Side-chain replacements in a nanobody against an anti-sigma factor antagonist

We start with a 122-residue nanobody, modelled with its CDR2 and CDR3 loops against the loops and helices of an anti-sigma factor antagonist from Actinoplanes. All structures and binding changes here are computed, not measured, and reflect how a structure predictor rates each variant's interface.

The target: MSEQYLSVSVEQVAPAVTVLTPIGEIDRDSSPALAEAAEPPLDADGCRLIVDLSGVTFCDSAGINLLFRLHRRVAARGGAVSVAGARGIVLQALTVINMSRMLSMHPTLDEAVREATA

The starting nanobody: QVQLVESGGGSVQPGGSLRLSCVVSGYTFSIDAVGWFRQVPGKGLEWVSGIDLRYGITYYADSVKGRFTISQDNAKNTVYLQMNSLKPEDTAMYYCAADEEVGLRPEKYEYWGKGTQVTVSS

Co-folded model of the target and the binder:
């Protein structure tokens, strides 16, 4: 198996709608890769950034704080961050901290994209 | 120097309960996370549970979810693992480990206890 435990892909799925797809574990050591992948879309006004967590097997407080910081930054420019597809221990963690009060959460990527493009 | 001491292990019958303790002492720079790992002889370490001490975020392996509860006593630098409905497959040496952040991999943790044995058998 890979010894690197996070990879991130980026896809613009519509004007001003970008999906980040991390695969693996998000923690203090790996979260910079997610932050770096988010940088290009973050500077666009009205950017809607969707983080697809369906391939994420673990997310610690550093990853959660990163999601919050990305949302604040995007919201300051009229956009939004949402998350999709969290499951298992990741969904547990997001539920414990009541993440849905801070940003939109969707059970699936399809639902997140539909909302972002409606 | 940081030291972790586990206690609370022992022998119980299936369906029984044990509470493990992990006391963190010594010089502590940034201990903000505790994880529990277990090991059956001849196998690698298996992650069981973790807690982020700053935010109170708790994590459980699927094999123990609903049966084990991790918690902390802020005043005593102690993390507990309450183990209910124990099964023979829970038999293992249990280790606590500490670091700045919770992680699933043993190599991410800087400090380790020496372990406490849990044996579940009829």
């Amino acid at each position: 198996m890979s010894e690197q435990y996070l990879s991130v892909s980026v896809e613009q799925v519509a004007p001003a709608v970008t999906v980040l797809t991390p695969i693996g574990e998000i923690d203090r050591d790996s979260s910079p890769a997610l932050a770096e992948a988010a940088e290009p879309p973050l500077d666009a006004d009205g950017c809607r950034l969707i983080v697809d967590l369906s391939g994420v097997t673990f997310c610690d407080s550093a990853g959660i704080n990163l999601l919050f910081r990305l949302h604040r930054r995007v919201a300051a420019r009229g956009g939004a961050v949402s998350v999709a597809g969290a499951r298992g221990i990741v969904l547990q963690a997001l539920t414990v901290i009541n993440m849905s009060r801070m940003l939109s959460m969707h059970p699936t990527l399809d639902e997140a994209v539909r909302e972002a493009t409606a | 120097q940081v030291q972790l001491v586990e206690s609370g292990g022992g022998s119980v019958q299936p369906g029984g309960s044990l509470r493990l303790s992990c006391v963190v002492s010594g010089y502590t720079f940034s201990i903000d996370a505790v994880g529990w790992f277990r090991q059956v002889p001849g196998k690698g370490l298996e992650w069981v549970s973790g807690i982020d001490l700053r935010y109170g975020i708790t994590y459980y392996a699927d094999s123990v979810k609903g049966r084990f509860t991790i918690s902390q006593d802020n005043a005593k630098n102690t993390v507990y693992l309450q183990m209910n409905s124990l099964k023979p497959e829970d038999t293992a040496m249990y280790y606590c480990a500490a670091d700045e952040e919770v992680g699933l991999r043993p190599e991410k943790y800087e400090y380790w206890g020496k372990g406490t044995q849990v044996t579940v058998s009829s």

Numbering runs sequentially along each chain, without an antibody scheme. In CDR2, D52, Y55 and I57 gather around target S61, while Y59 rests on target F58 and A93. From CDR3, V102 and L104 also lie against F58. Charges pair up nearby: binder E100 with target R28, binder R105 with target E25, and binder K108 with target D27 and D29. Each candidate is built on and compared with the best design so far, the incumbent.

1. R105P, in CDR3, gives a poorer predicted binder. The arginine lies against target Y5 and forms a salt bridge with target E25. Proline has neither the reach nor the charge, which may explain the loss, though the variant cannot be placed reliably on the target.

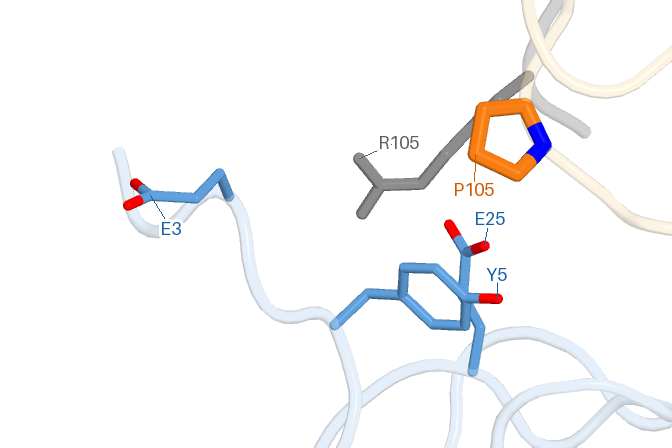
R105P overlaid on the earlier pose, with the old side chain gray, the new one orange, and target E3, Y5 and E25 blue. The close-ups each come from a single predicted structure, whose polar contacts are dashed; only those that persist from model to model count as bonds in the text.

2. With L104V, next door, the modelled interface deteriorates. Leucine touches target F58 and I89. The valine variant's position is uncertain, but a shorter side chain plausibly covers that hydrophobic patch less well.

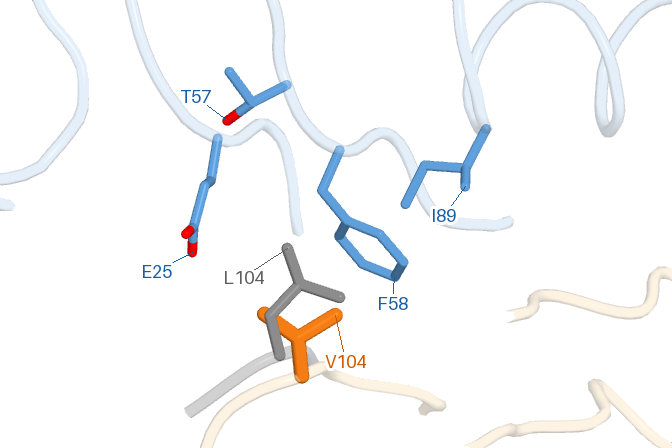
L104V beside target E25, T57, F58 and I89.

3. Y55R, in CDR2, is expected to reduce affinity. Tyrosine sits against target S61 and hydrogen-bonds to target N65. No dependable arrangement emerges with arginine; perhaps a charged group suits this neutral spot poorly.

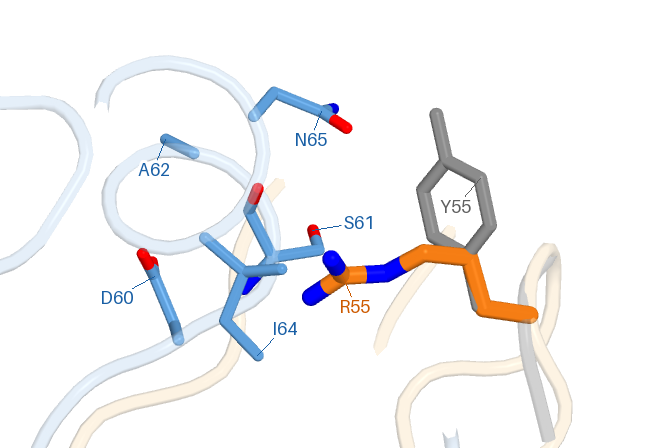
Y55R superimposed on the earlier pose, near target S61, I64 and N65.

4. G103N, in CDR3, yields a much better predicted binder. Glycine only grazes target F58, whereas asparagine hydrogen-bonds to target D27. Elsewhere, binder K108 settles against target Y5 but gives up its salt bridge to D27, and binder Y55 loses its bond to target N65. An amide is a good hydrogen-bond donor for a carboxylate, so the new link probably helps anchor the loop. This candidate becomes the incumbent.

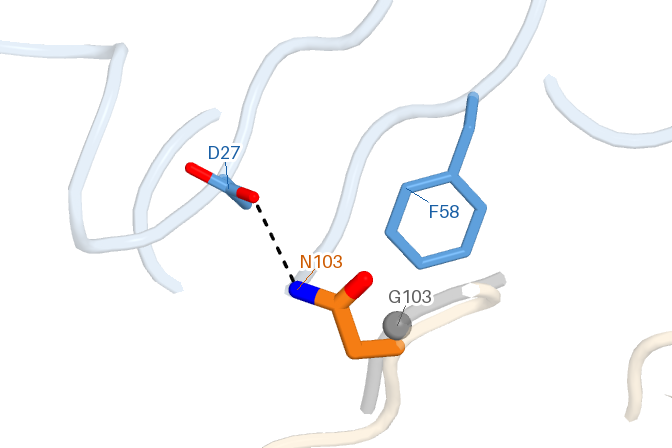
G103N with target D27 and F58.

5. With N103V, at the same position, the modelled interface deteriorates sharply. Valine's side chain cannot make asparagine's hydrogen bond to target D27, and the complex is no longer well defined. That suggests the position needs polar chemistry rather than simply something larger than glycine.

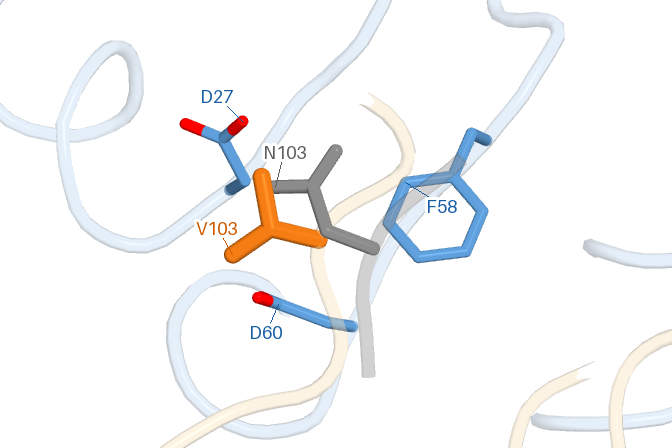
N103V near target D27, F58 and D60.

6. D52Y+L104F, spanning CDR2 and CDR3, is expected to be a much weaker binder. In the incumbent, D52 just brushes target S61 and L104 leans on target F58. Either aromatic ring might crowd the interface, but with two replacements and no trustworthy placement, this candidate cannot tell us which.

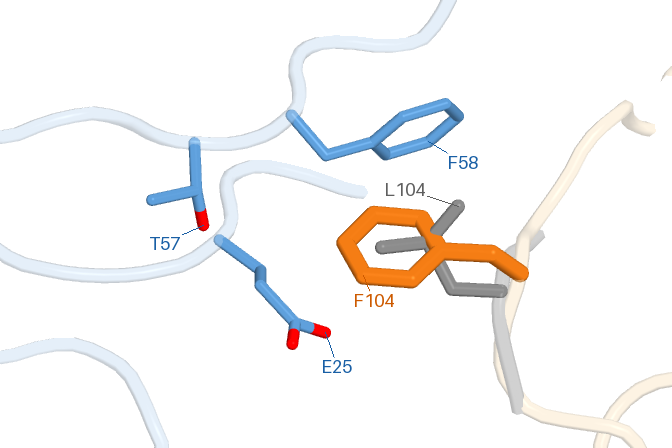
L104F beside target E25, T57 and F58.

7. E101R+V102P, both in CDR3, gives a poorer predicted binder. Arginine keeps glutamate's hydrogen bond to target S61 and touches target R28 and A62, but swaps one like-charged neighbour, target D60, for another, R28. Proline only skims target F58 and D60, where valine sat firmly on F58. Binder D99 also loses its salt bridge to R28, and binder Y59 its contact with target A93. Repulsion and looser packing could both contribute.

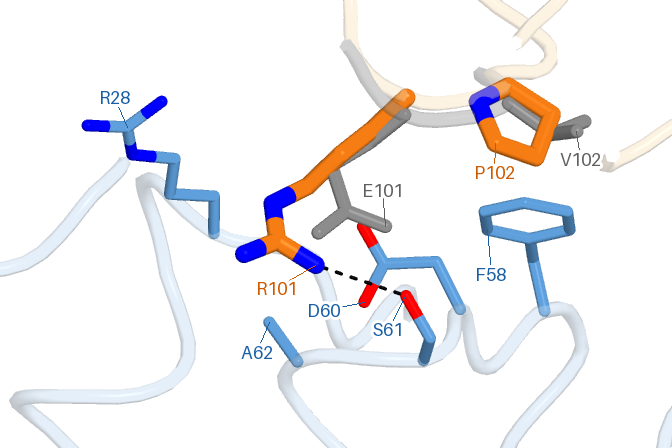
E101R+V102P among target R28, F58, D60, S61 and A62.

8. L104S, in CDR3, is expected to reduce affinity greatly. Leucine covers target F58, and with serine the binding geometry is unresolved. A small polar side chain is a poor partner for a phenyl ring, so lost hydrophobic contact is the likely cause.

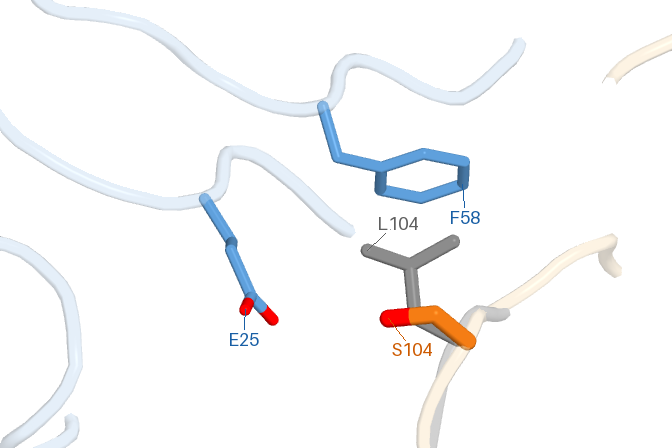
L104S laid onto the earlier pose, with target E25 and F58.

9. R105L, also in CDR3, makes a far poorer predicted binder, one that cannot be positioned with confidence. Leucine could in principle touch target Y5 as arginine does, but it cannot pair with target E25. Hydrophobic contact alone appears insufficient here.

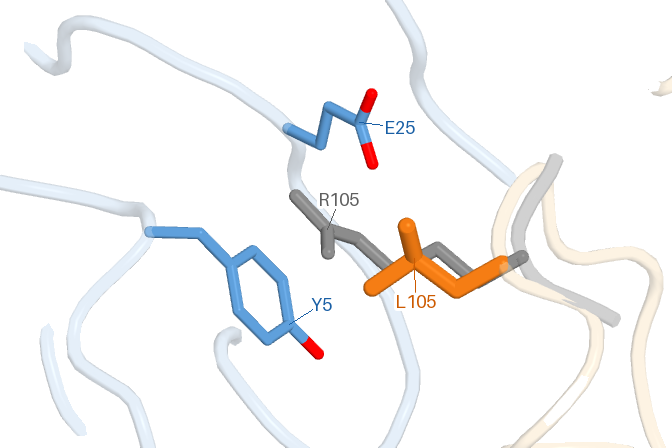
R105L next to target Y5 and E25.

10. With I57V+E101R, in CDR2 and CDR3, the modelled interface deteriorates severely. I57 lies on target A93 and I97, and E101 hydrogen-bonds to target S61 close to target D60. Valine trims the hydrophobic side chain and arginine reverses the charge, but the new contacts are uncertain and we cannot separate the two effects.

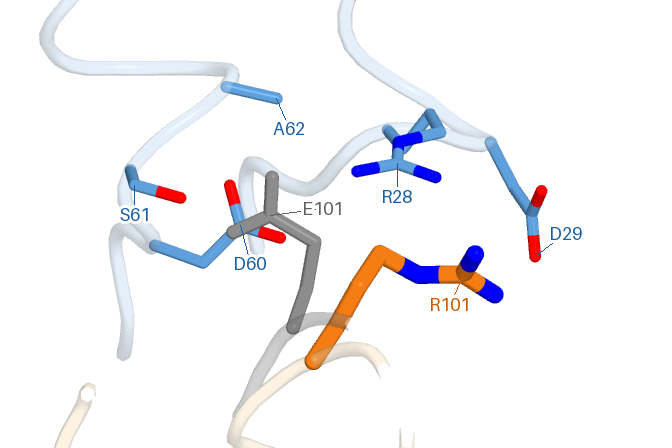
E101R near target R28, D29, D60, S61 and A62.

11. Y55M, in CDR2, is expected to enhance affinity. Tyrosine and methionine both rest on target S61, so the contacts do not explain the gain. A flexible, uncharged side chain may simply fit this helix more comfortably. The incumbent now carries Y55M+G103N.

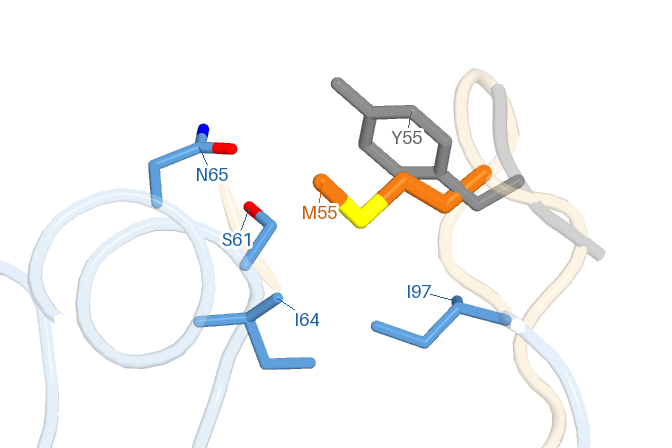
Y55M beside target S61, I64, N65 and I97.

12. R105W, in CDR3, is expected to be a far weaker binder. The arginine that touches target Y5 and pairs with target E25 gives way to a bulky neutral ring, and no reliable complex results. Like proline and leucine, tryptophan removes the positive charge, which points to the salt bridge as important.

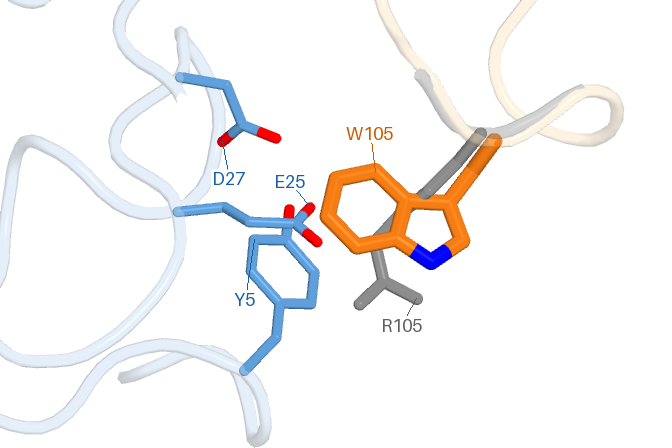
R105W overlaid on the earlier pose, with target Y5, E25 and D27.

13. With E100Q+E101Y, in CDR3, the modelled interface improves. Both glutamates form salt bridges with target R28 beforehand, but E101 also sits near the negative target D60. Glutamine holds R28 through a hydrogen bond, while tyrosine keeps contact with R28 and D60 and adds target A62. Less repulsion and broader packing may outweigh the lost salt bridges, though neither replacement can be credited alone. Both join the incumbent.

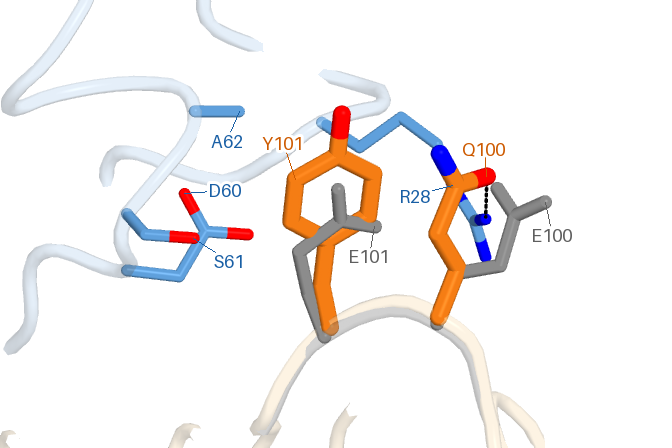
E100Q+E101Y with target R28, D60, S61 and A62.

14. M55Y+Y101H, in CDR2 and CDR3, is a poorer predicted binder. Y55 keeps the contact with target S61 and regains its hydrogen bond to target N65. Histidine still touches target R28 and A62 and gains a bond to S61, but no longer lies against target D60. The loss fits the earlier preference for methionine, although the smaller ring at 101 may matter too. Extra hydrogen bonds do not guarantee a better prediction.

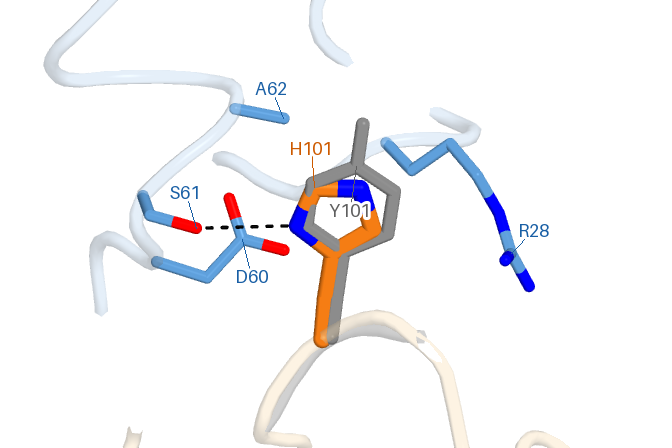
Y101H among target R28, D60, S61 and A62.

15. K108R, in CDR3, is expected to reduce affinity substantially. Arginine preserves lysine's hydrogen bond to target Y5 and salt bridge to target D29, but its packing shifts from Y5 to D29. In the binder framework, K65 gains contact with target Q92. These modest shifts hardly explain so large a drop, though lysine's slimmer tip may fit better beside Y5.

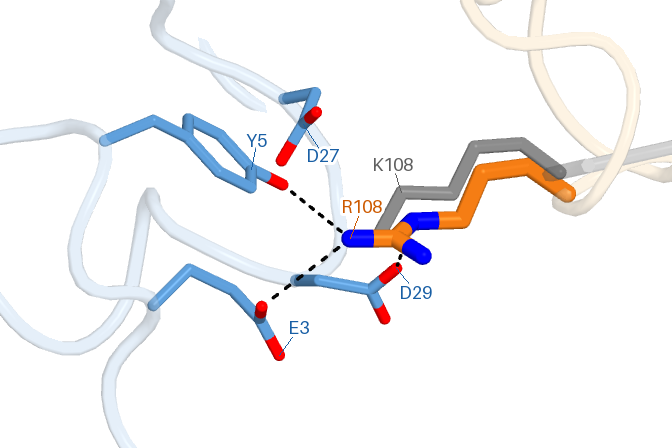
K108R near target E3, Y5, D27 and D29.

16. D52Y, in CDR2, gives a much poorer predicted binder. Aspartate hydrogen-bonds to target S61 in the incumbent, while the tyrosine variant finds no convincing placement, possibly for lack of room. This replacement could therefore account for the result of D52Y+L104F, leaving the effect of L104F unknown.

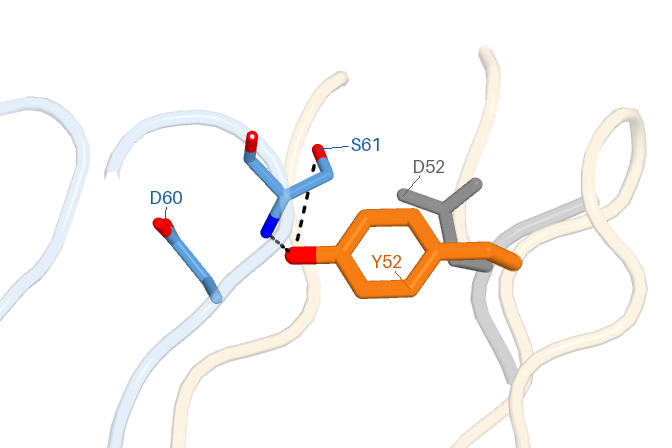
D52Y beside target D60 and S61.

The best design overall is candidate 13, carrying Y55M+E100Q+E101Y+G103N. It is expected to be a much stronger binder than the start, and its interface is modelled with confidence.

Its sequence: QVQLVESGGGSVQPGGSLRLSCVVSGYTFSIDAVGWFRQVPGKGLEWVSGIDLRMGITYYADSVKGRFTISQDNAKNTVYLQMNSLKPEDTAMYYCAADQYVNLRPEKYEYWGKGTQVTVSS

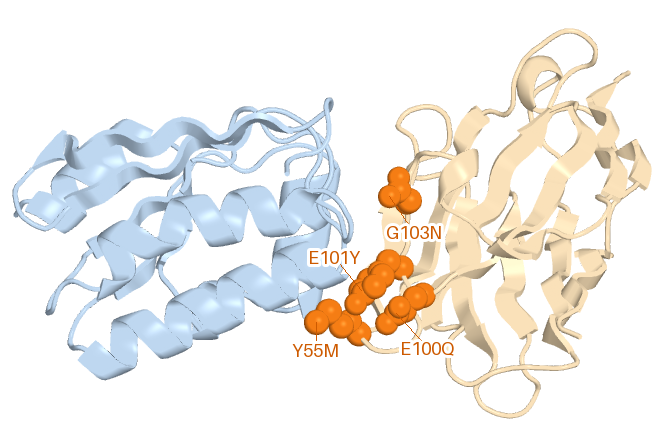
The final complex, with the target pale blue, the binder pale orange, and the side chains of Y55M+E100Q+E101Y+G103N as orange spheres.

So what does this target want? Along its acidic loop, the predictions favor specific polar partners: binder N103 for target D27, binder R105 for target E25, and binder K108 for target D29, with the last two also lying against target Y5. Around target F58, they favor hydrophobic cover, supplied by binder Y59, V102 and L104, although only L104 is tested alone.

Near target R28 and D60, the neutral binder pair Q100 and Y101 is preferred to two glutamates, with binder D99 providing a salt bridge to R28. Beside target S61, the predictions favor a small hydrogen-bonding aspartate at binder position 52 and methionine at 55, while binder I57 covers target A93 and I97.

On the binder, they argue against removing the charge at 105, shortening the leucine at 104, losing the hydrogen-bond donor at 103, or introducing tyrosine at 52 or arginine at 55. Arginine at 101 is suspect too, though it appears only in pairs. Even arginine for lysine at 108 is strongly disfavored, so a matching charge seems to need a matching shape as well.